User: The target is a Thoeris anti-defense Tad2 family protein from Clostridium.

Target sequence: MESLRFDEAFKELIDNKRTISRKAWLPSWDISYDEQNKEIIYFDGHGSQRWCPSHEDILATDWQIV

Starting minibinder: SLKKELERRLEEVTQEAAQVQIDIKEDKDDPEFKSVSDNILGVKGIKGEELLELEGKDEEAYMNVLEEMINALESLIKELKELKAKKAQ

Predicted starting complex, target first:
């Protein structure tokens, strides 16, 4: 549970609107679902932008539910 | 390089799949939508594990799996979009 594959974390993001992040990321960085705009948002501690997954994120196994 | 281009395509397809899955979220209890959406998650899990195991060890196999994953996701995205359009009538 504490260390998830991308598909496992993404399922929680989509199905249950949970915020997810990688353990390797800075503590304020996360991915969340913006219900109002129906889009996935990446927050880097300063601003938000539409999430564009890298292949490294897709292959990562250090995903966690925030 | 071809590897980098395939990785970029995977990123694009993964993002497109995510958007389509979001677009059908209000109908997630529909068995047809759920089935296709679960298959997208399955492809990501299975192919993701294969890619992780091959990265840095067998570049040709890694790129073949990248292409397989991309093609599988594109097919499932098309199926999901067609299903959504059919139900919107």
């Amino acid at each position: 549970m504490e260390s998830l594959r991308f598909d496992e974390a993404f399922k929680e993001l989509i199905d249950n609107k949970r915020t997810i992040s990688r353990k390797a990321w800075l503590p304020s960085w996360d991915i969340s679902y913006d219900e109002q705009n129906k889009e996935i948002i990446y927050f880097d501690g300063h601003g938000s932008q539409r999430w564009c997954p890298s292949h490294e994120d897709i292959l990562a196994t250090d995903w966690q539910i925030v | 390089s071809l590897k980098k281009e395939l990785e970029r395509r995977l990123e694009e397809v993964t993002q497109e799949a995510a958007q389509v899955q979001i677009d059908i979220k209000e109908d997630k209890d529909d068995p047809e939508f759920k089935s296709v959406s679960d298959n997208i998650l399955g492809v990501k899990g299975i192919k993701g594990e294969e890619l992780l195991e091959l990265e840095g060890k067998d570049e040709e196999a890694y790129m073949n799996v990248l292409e397989e994953m991309i093609n599988a996701l594109e097919s499932l995205i098309k199926e999901l979009k067609e299903l959504k359009a059919k139900k919107a009538q």

Model: All binding outcomes and structures here come from computation, not measurement.

User: What would you expect from swapping the binder's E to Q at position 49 and Y to V at position 62?

Model: Probably much weaker binding, with no reliable pose. In the parent sequence, E49 on helix 2 forms a salt bridge with target R5, while Y62 on helix 3 grazes target H55 and L59. Losing the charge or the aromatic bulk could be responsible.

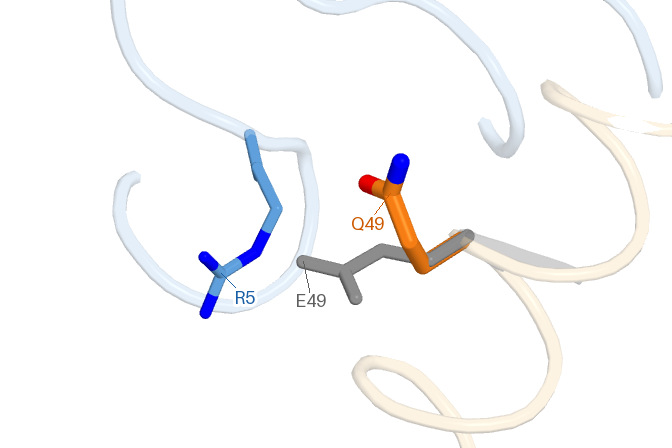
E to Q at position 49, overlaid on the earlier pose near target R5, with the old side chain gray, the new orange and the target blue. Throughout, dashed lines are the polar contacts of just the one model drawn; only those that persist from model to model count as bonds in the text.

User: Does E to D at position 49 strengthen, weaken or preserve binding?

Model: It roughly preserves it, by this estimate. The shorter D49 still forms the salt bridge with target R5, which suggests that charge matters more than length here.

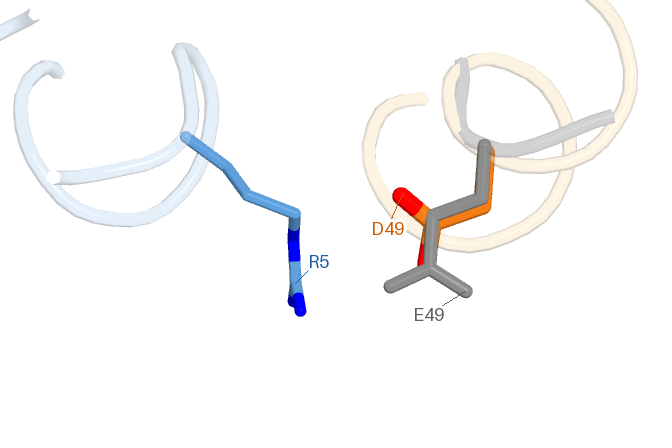
E to D at position 49, beside target R5.

User: True or false: E to K at position 55 favors binding.

Model: False; it is predicted to disfavor binding. The binder's E55 sits in a loop and only brushes target L59. The charge reversal leaves no dependable pose, which so light a contact does not explain.

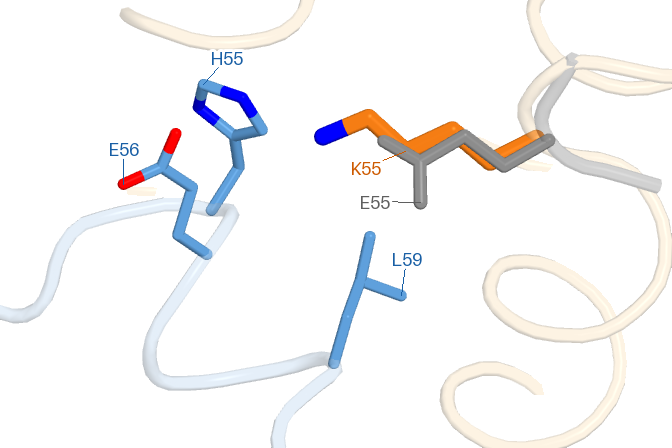
E to K at position 55, with target H55, E56 and L59.

User: Is A to M at position 18 bad news for binding?

Model: No, the prediction is good news, and this becomes the parent sequence. On helix 1, A18 touches only target F10, whereas M18 also reaches I40, W51 and P53. Filling that hydrophobic patch apparently outweighs the loss of binder Q15's hydrogen bond to the target W51 backbone.

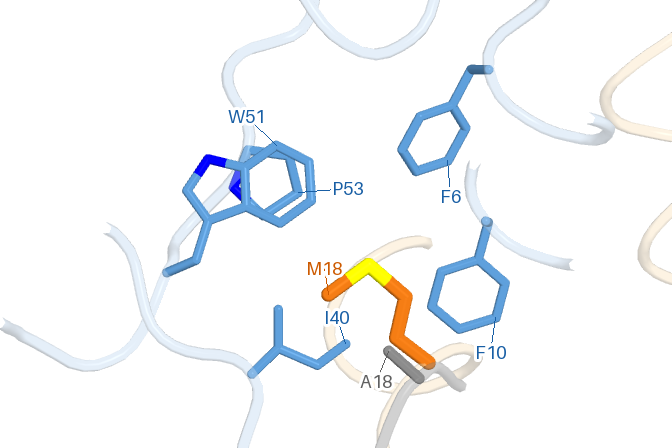
A to M at position 18, among target F6, F10, I40, W51 and P53.

User: What should E to D at position 7 and I to T at position 22 do together?

Model: Probably weaken binding greatly, leaving no trustworthy pose. On helix 1, E7 rests against target H55, and I22 nestles among target I14, Y33, K38 and I40. A small, polar threonine may suit that largely greasy site poorly, but the swaps cannot be judged separately.

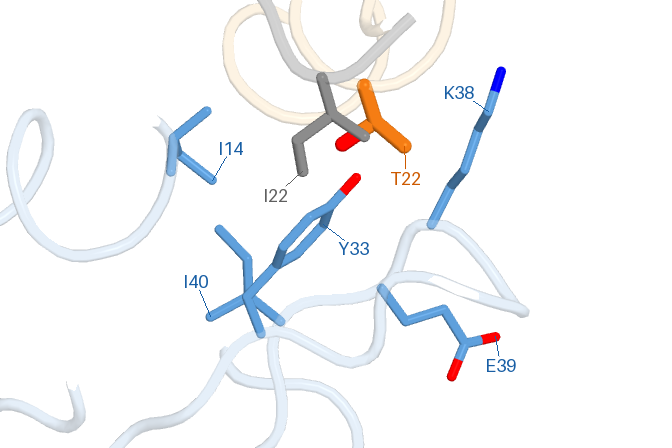
I to T at position 22, overlaid on the earlier pose with target I14, Y33, K38, E39 and I40.

User: What is your estimate for E to K at position 55 with A to K at position 85?

Model: Stronger binding, by this estimate, so both swaps join the parent sequence. Neither old residue holds a steady target contact. Now K55 hydrogen-bonds to target H55, while K85 on helix 3 still makes no lasting contact. Binder M18 and L41 also gain target F6. Since K55 alone fares worse in the starting sequence, its benefit, if any, may depend on M18 or K85.

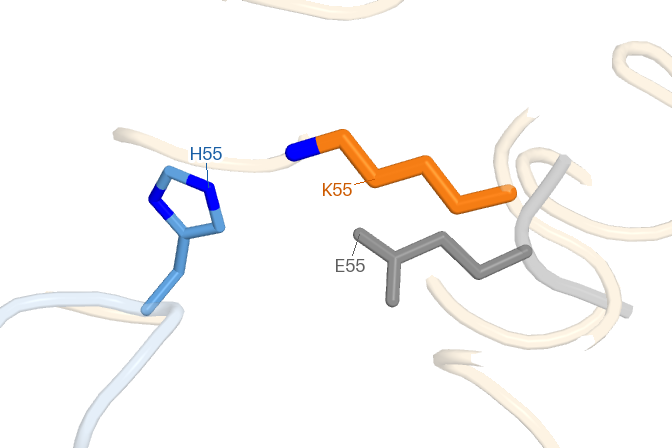
E to K at position 55, beside target H55.

User: True or false: L to N at position 41 favors binding.

Model: False; predicted binding is about the same, and L41 stays. On helix 2, it lies against target F6, D7 and F10, while N41 only skims D7 and F10. Binder K44 picks up F6, perhaps compensating.

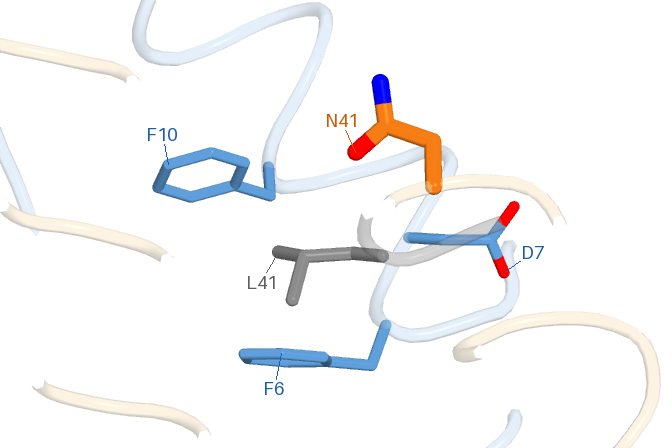
L to N at position 41, with target F6, D7 and F10.

User: Is E to S at position 7 bad news?

Model: Yes, it is bad news in the model. S7 still touches target H55, but binder M18 loses target F6, and binder L41 loses F6 and F10. The longer glutamate may help seat the binder, though the local contact does not show how.

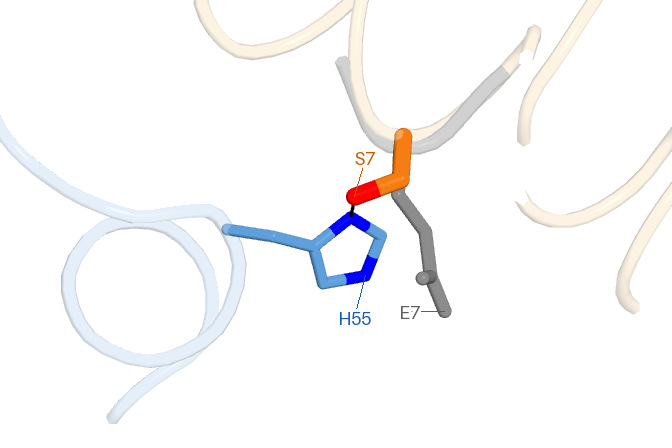
E to S at position 7, beside target H55.

User: What do you expect from E to V at position 26?

Model: Probably weaker binding. E26 on helix 1 forms a salt bridge with target K38, which uncharged valine cannot replace, and V26 finds no stable contact. Binder K25 also loses its hydrogen bond to the target I14 backbone.

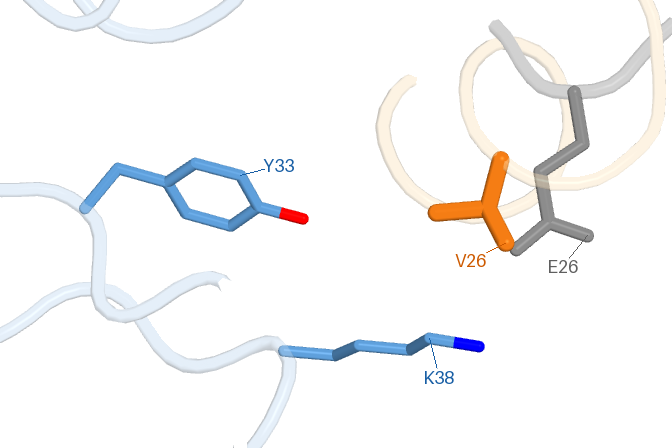
E to V at position 26, with target Y33 and K38.

User: Does L to R at position 66 strengthen, weaken or preserve binding?

Model: It weakens it sharply, by this estimate, and no convincing pose emerges. L66 on helix 3 has only a glancing contact with target L59. A charged arginine might disturb the binder's own helix packing, but that is conjecture.

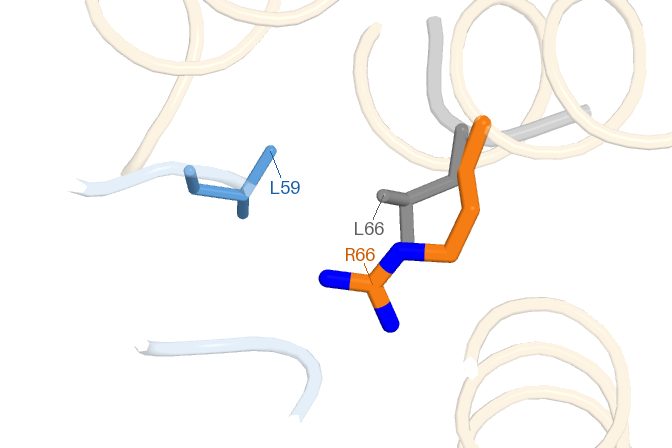
L to R at position 66, near target L59.

User: True or false: M to A at position 18 with I to E at position 46 favors binding.

Model: False; the pair is predicted to disfavor binding heavily, with no reliable pose. Alanine gives up the reach that lets M18 contact target F6, F10, W51 and P53. I46 on helix 2 has no steady target contact, though a charge there could upset the fold. This design cannot separate those effects.

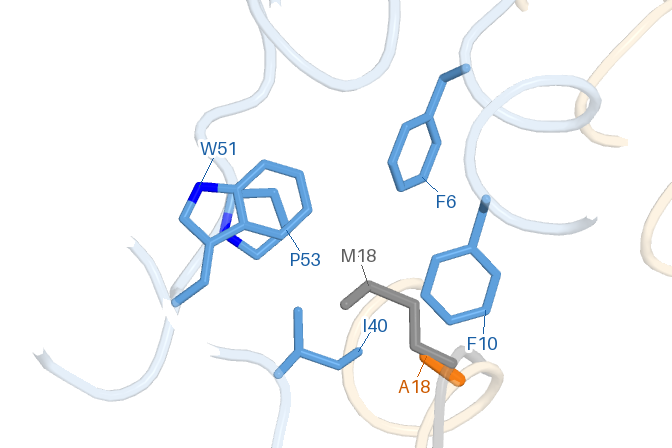
M to A at position 18, overlaid on the earlier pose with target F6, F10, I40, W51 and P53.

User: Is Q to D at position 21 bad news?

Model: Yes, the predicted news is bad. Both side chains touch target F10 from helix 1, but with D21, binder M18 and L41 lose target F6, and binder L10 loses target L59. Aspartate is poor in helices, and its charge may be unwelcome beside an aromatic ring.

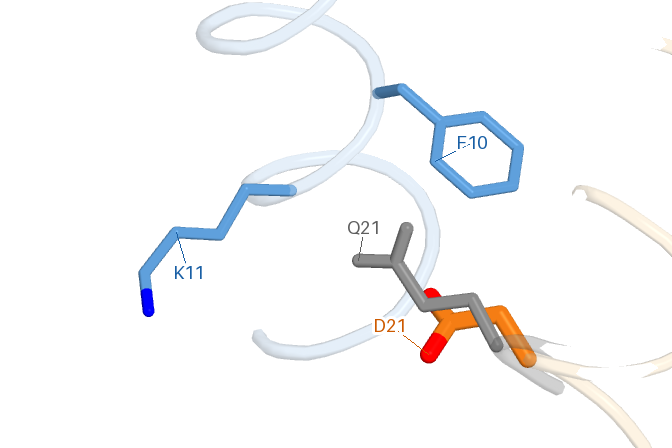
Q to D at position 21, with target F10 and K11.

User: What would L to S at position 10 and T to S at position 14 do?

Model: Probably weaken binding severely; the model cannot place the binder with confidence. On helix 1, L10 leans on target I58 and L59, and T14 on I58. Serines offer less nonpolar surface to cover that patch, though either swap could dominate.

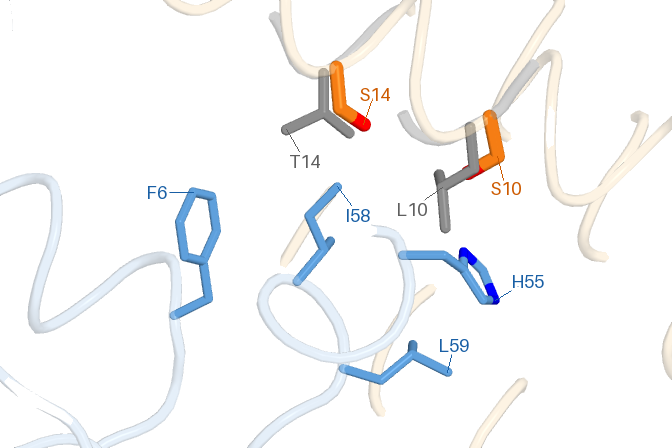
L to S at position 10 and T to S at position 14, with target F6, H55, I58 and L59.

User: What is your estimate for M to A at position 18 alone?

Model: Far weaker binding, by this estimate, again without a dependable pose. Removing methionine's contacts with target F6, F10, W51 and P53 is therefore enough, without the swap at 46. The starting binder does dock with A18, so the lysines at 55 and 85 may make this version more reliant on methionine.

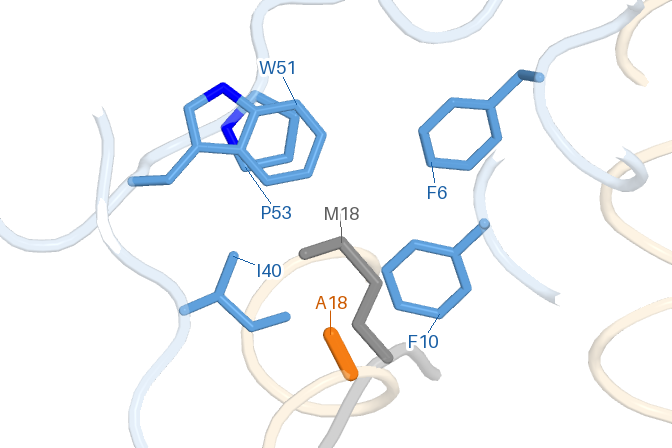
M to A at position 18, among target F6, F10, I40, W51 and P53.

User: True or false: I to M at position 22 favors binding.

Model: False; the model says it disfavors binding. M22 keeps isoleucine's contacts with target I14, Y33 and I40 but loses K38, and binder M18 slips off target F6. Both side chains are hydrophobic, so the compact, branched shape may simply fit better.

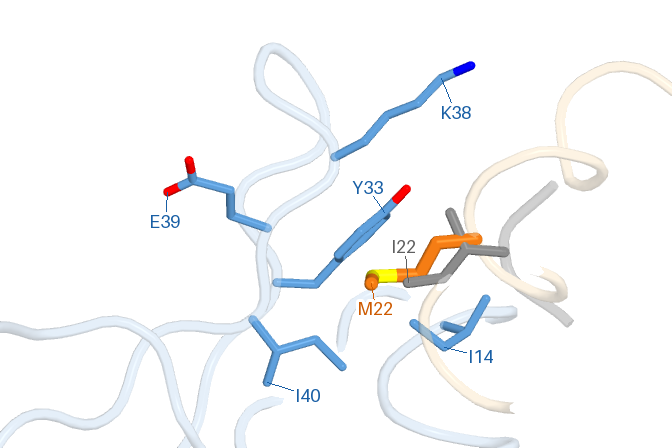
I to M at position 22, with target I14, Y33, K38, E39 and I40.

User: Is K to W at position 44 bad news?

Model: No, it is predicted to be very good news, and the swap is kept. K44 on helix 2 has no steady target contact in the parent sequence, whereas W44 settles against target F6, D7 and F10. Its broad ring likely buries those phenylalanines well. Binder M18 meanwhile trades target F6 for I40.

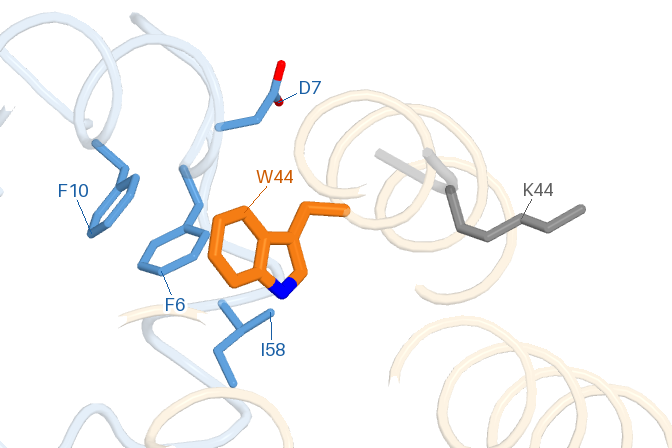
K to W at position 44, with the old binder overlaid on the new pose beside target F6, D7, F10 and I58.

User: Which design comes out best overall?

Model: That last one, which carries M18, W44, K55 and K85. It is predicted to bind far better than the starting binder, with a confidently modelled interface.

Final sequence: SLKKELERRLEEVTQEAMQVQIDIKEDKDDPEFKSVSDNILGVWGIKGEELLELKGKDEEAYMNVLEEMINALESLIKELKELKKKKAQ

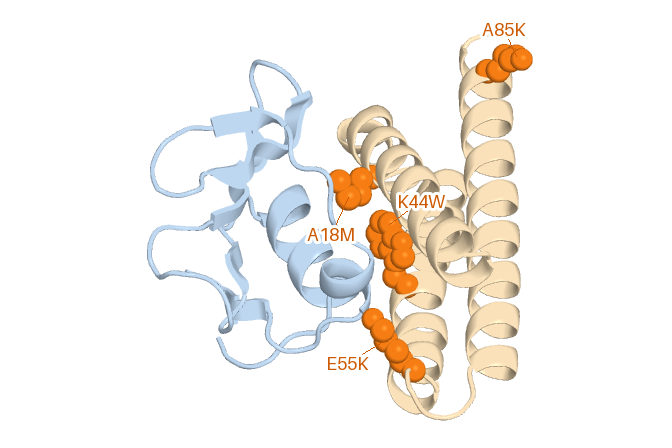
The whole final complex, with the target pale blue, the binder pale orange and side chains that differ from the start as orange spheres.

User: What does this target want from a binder?

Model: The predictions favor large hydrophobic side chains around target F6 and F10: tryptophan at binder position 44, and methionine at 18, reaching on to target I40, W51 and P53. They also favor isoleucine at 22 against target Y33 and I40, and keeping binder L10 and T14 over target I58, though those two are only tested together.

Among the binder's polar positions, they favor E7 beside target H55, neutral Q21 beside target F10, and either acid at 49 for target R5. E26 beats valine, although its salt bridge is absent from the final model. K55 and K85 are supported only as a pair alongside M18, and position 41 tolerates asparagine, at least before W44 arrives.

The predictions argue against shrinking 18, reshaping 22, putting aspartate at 21 or placing arginine at 66, where even a residue with little target contact proves sensitive.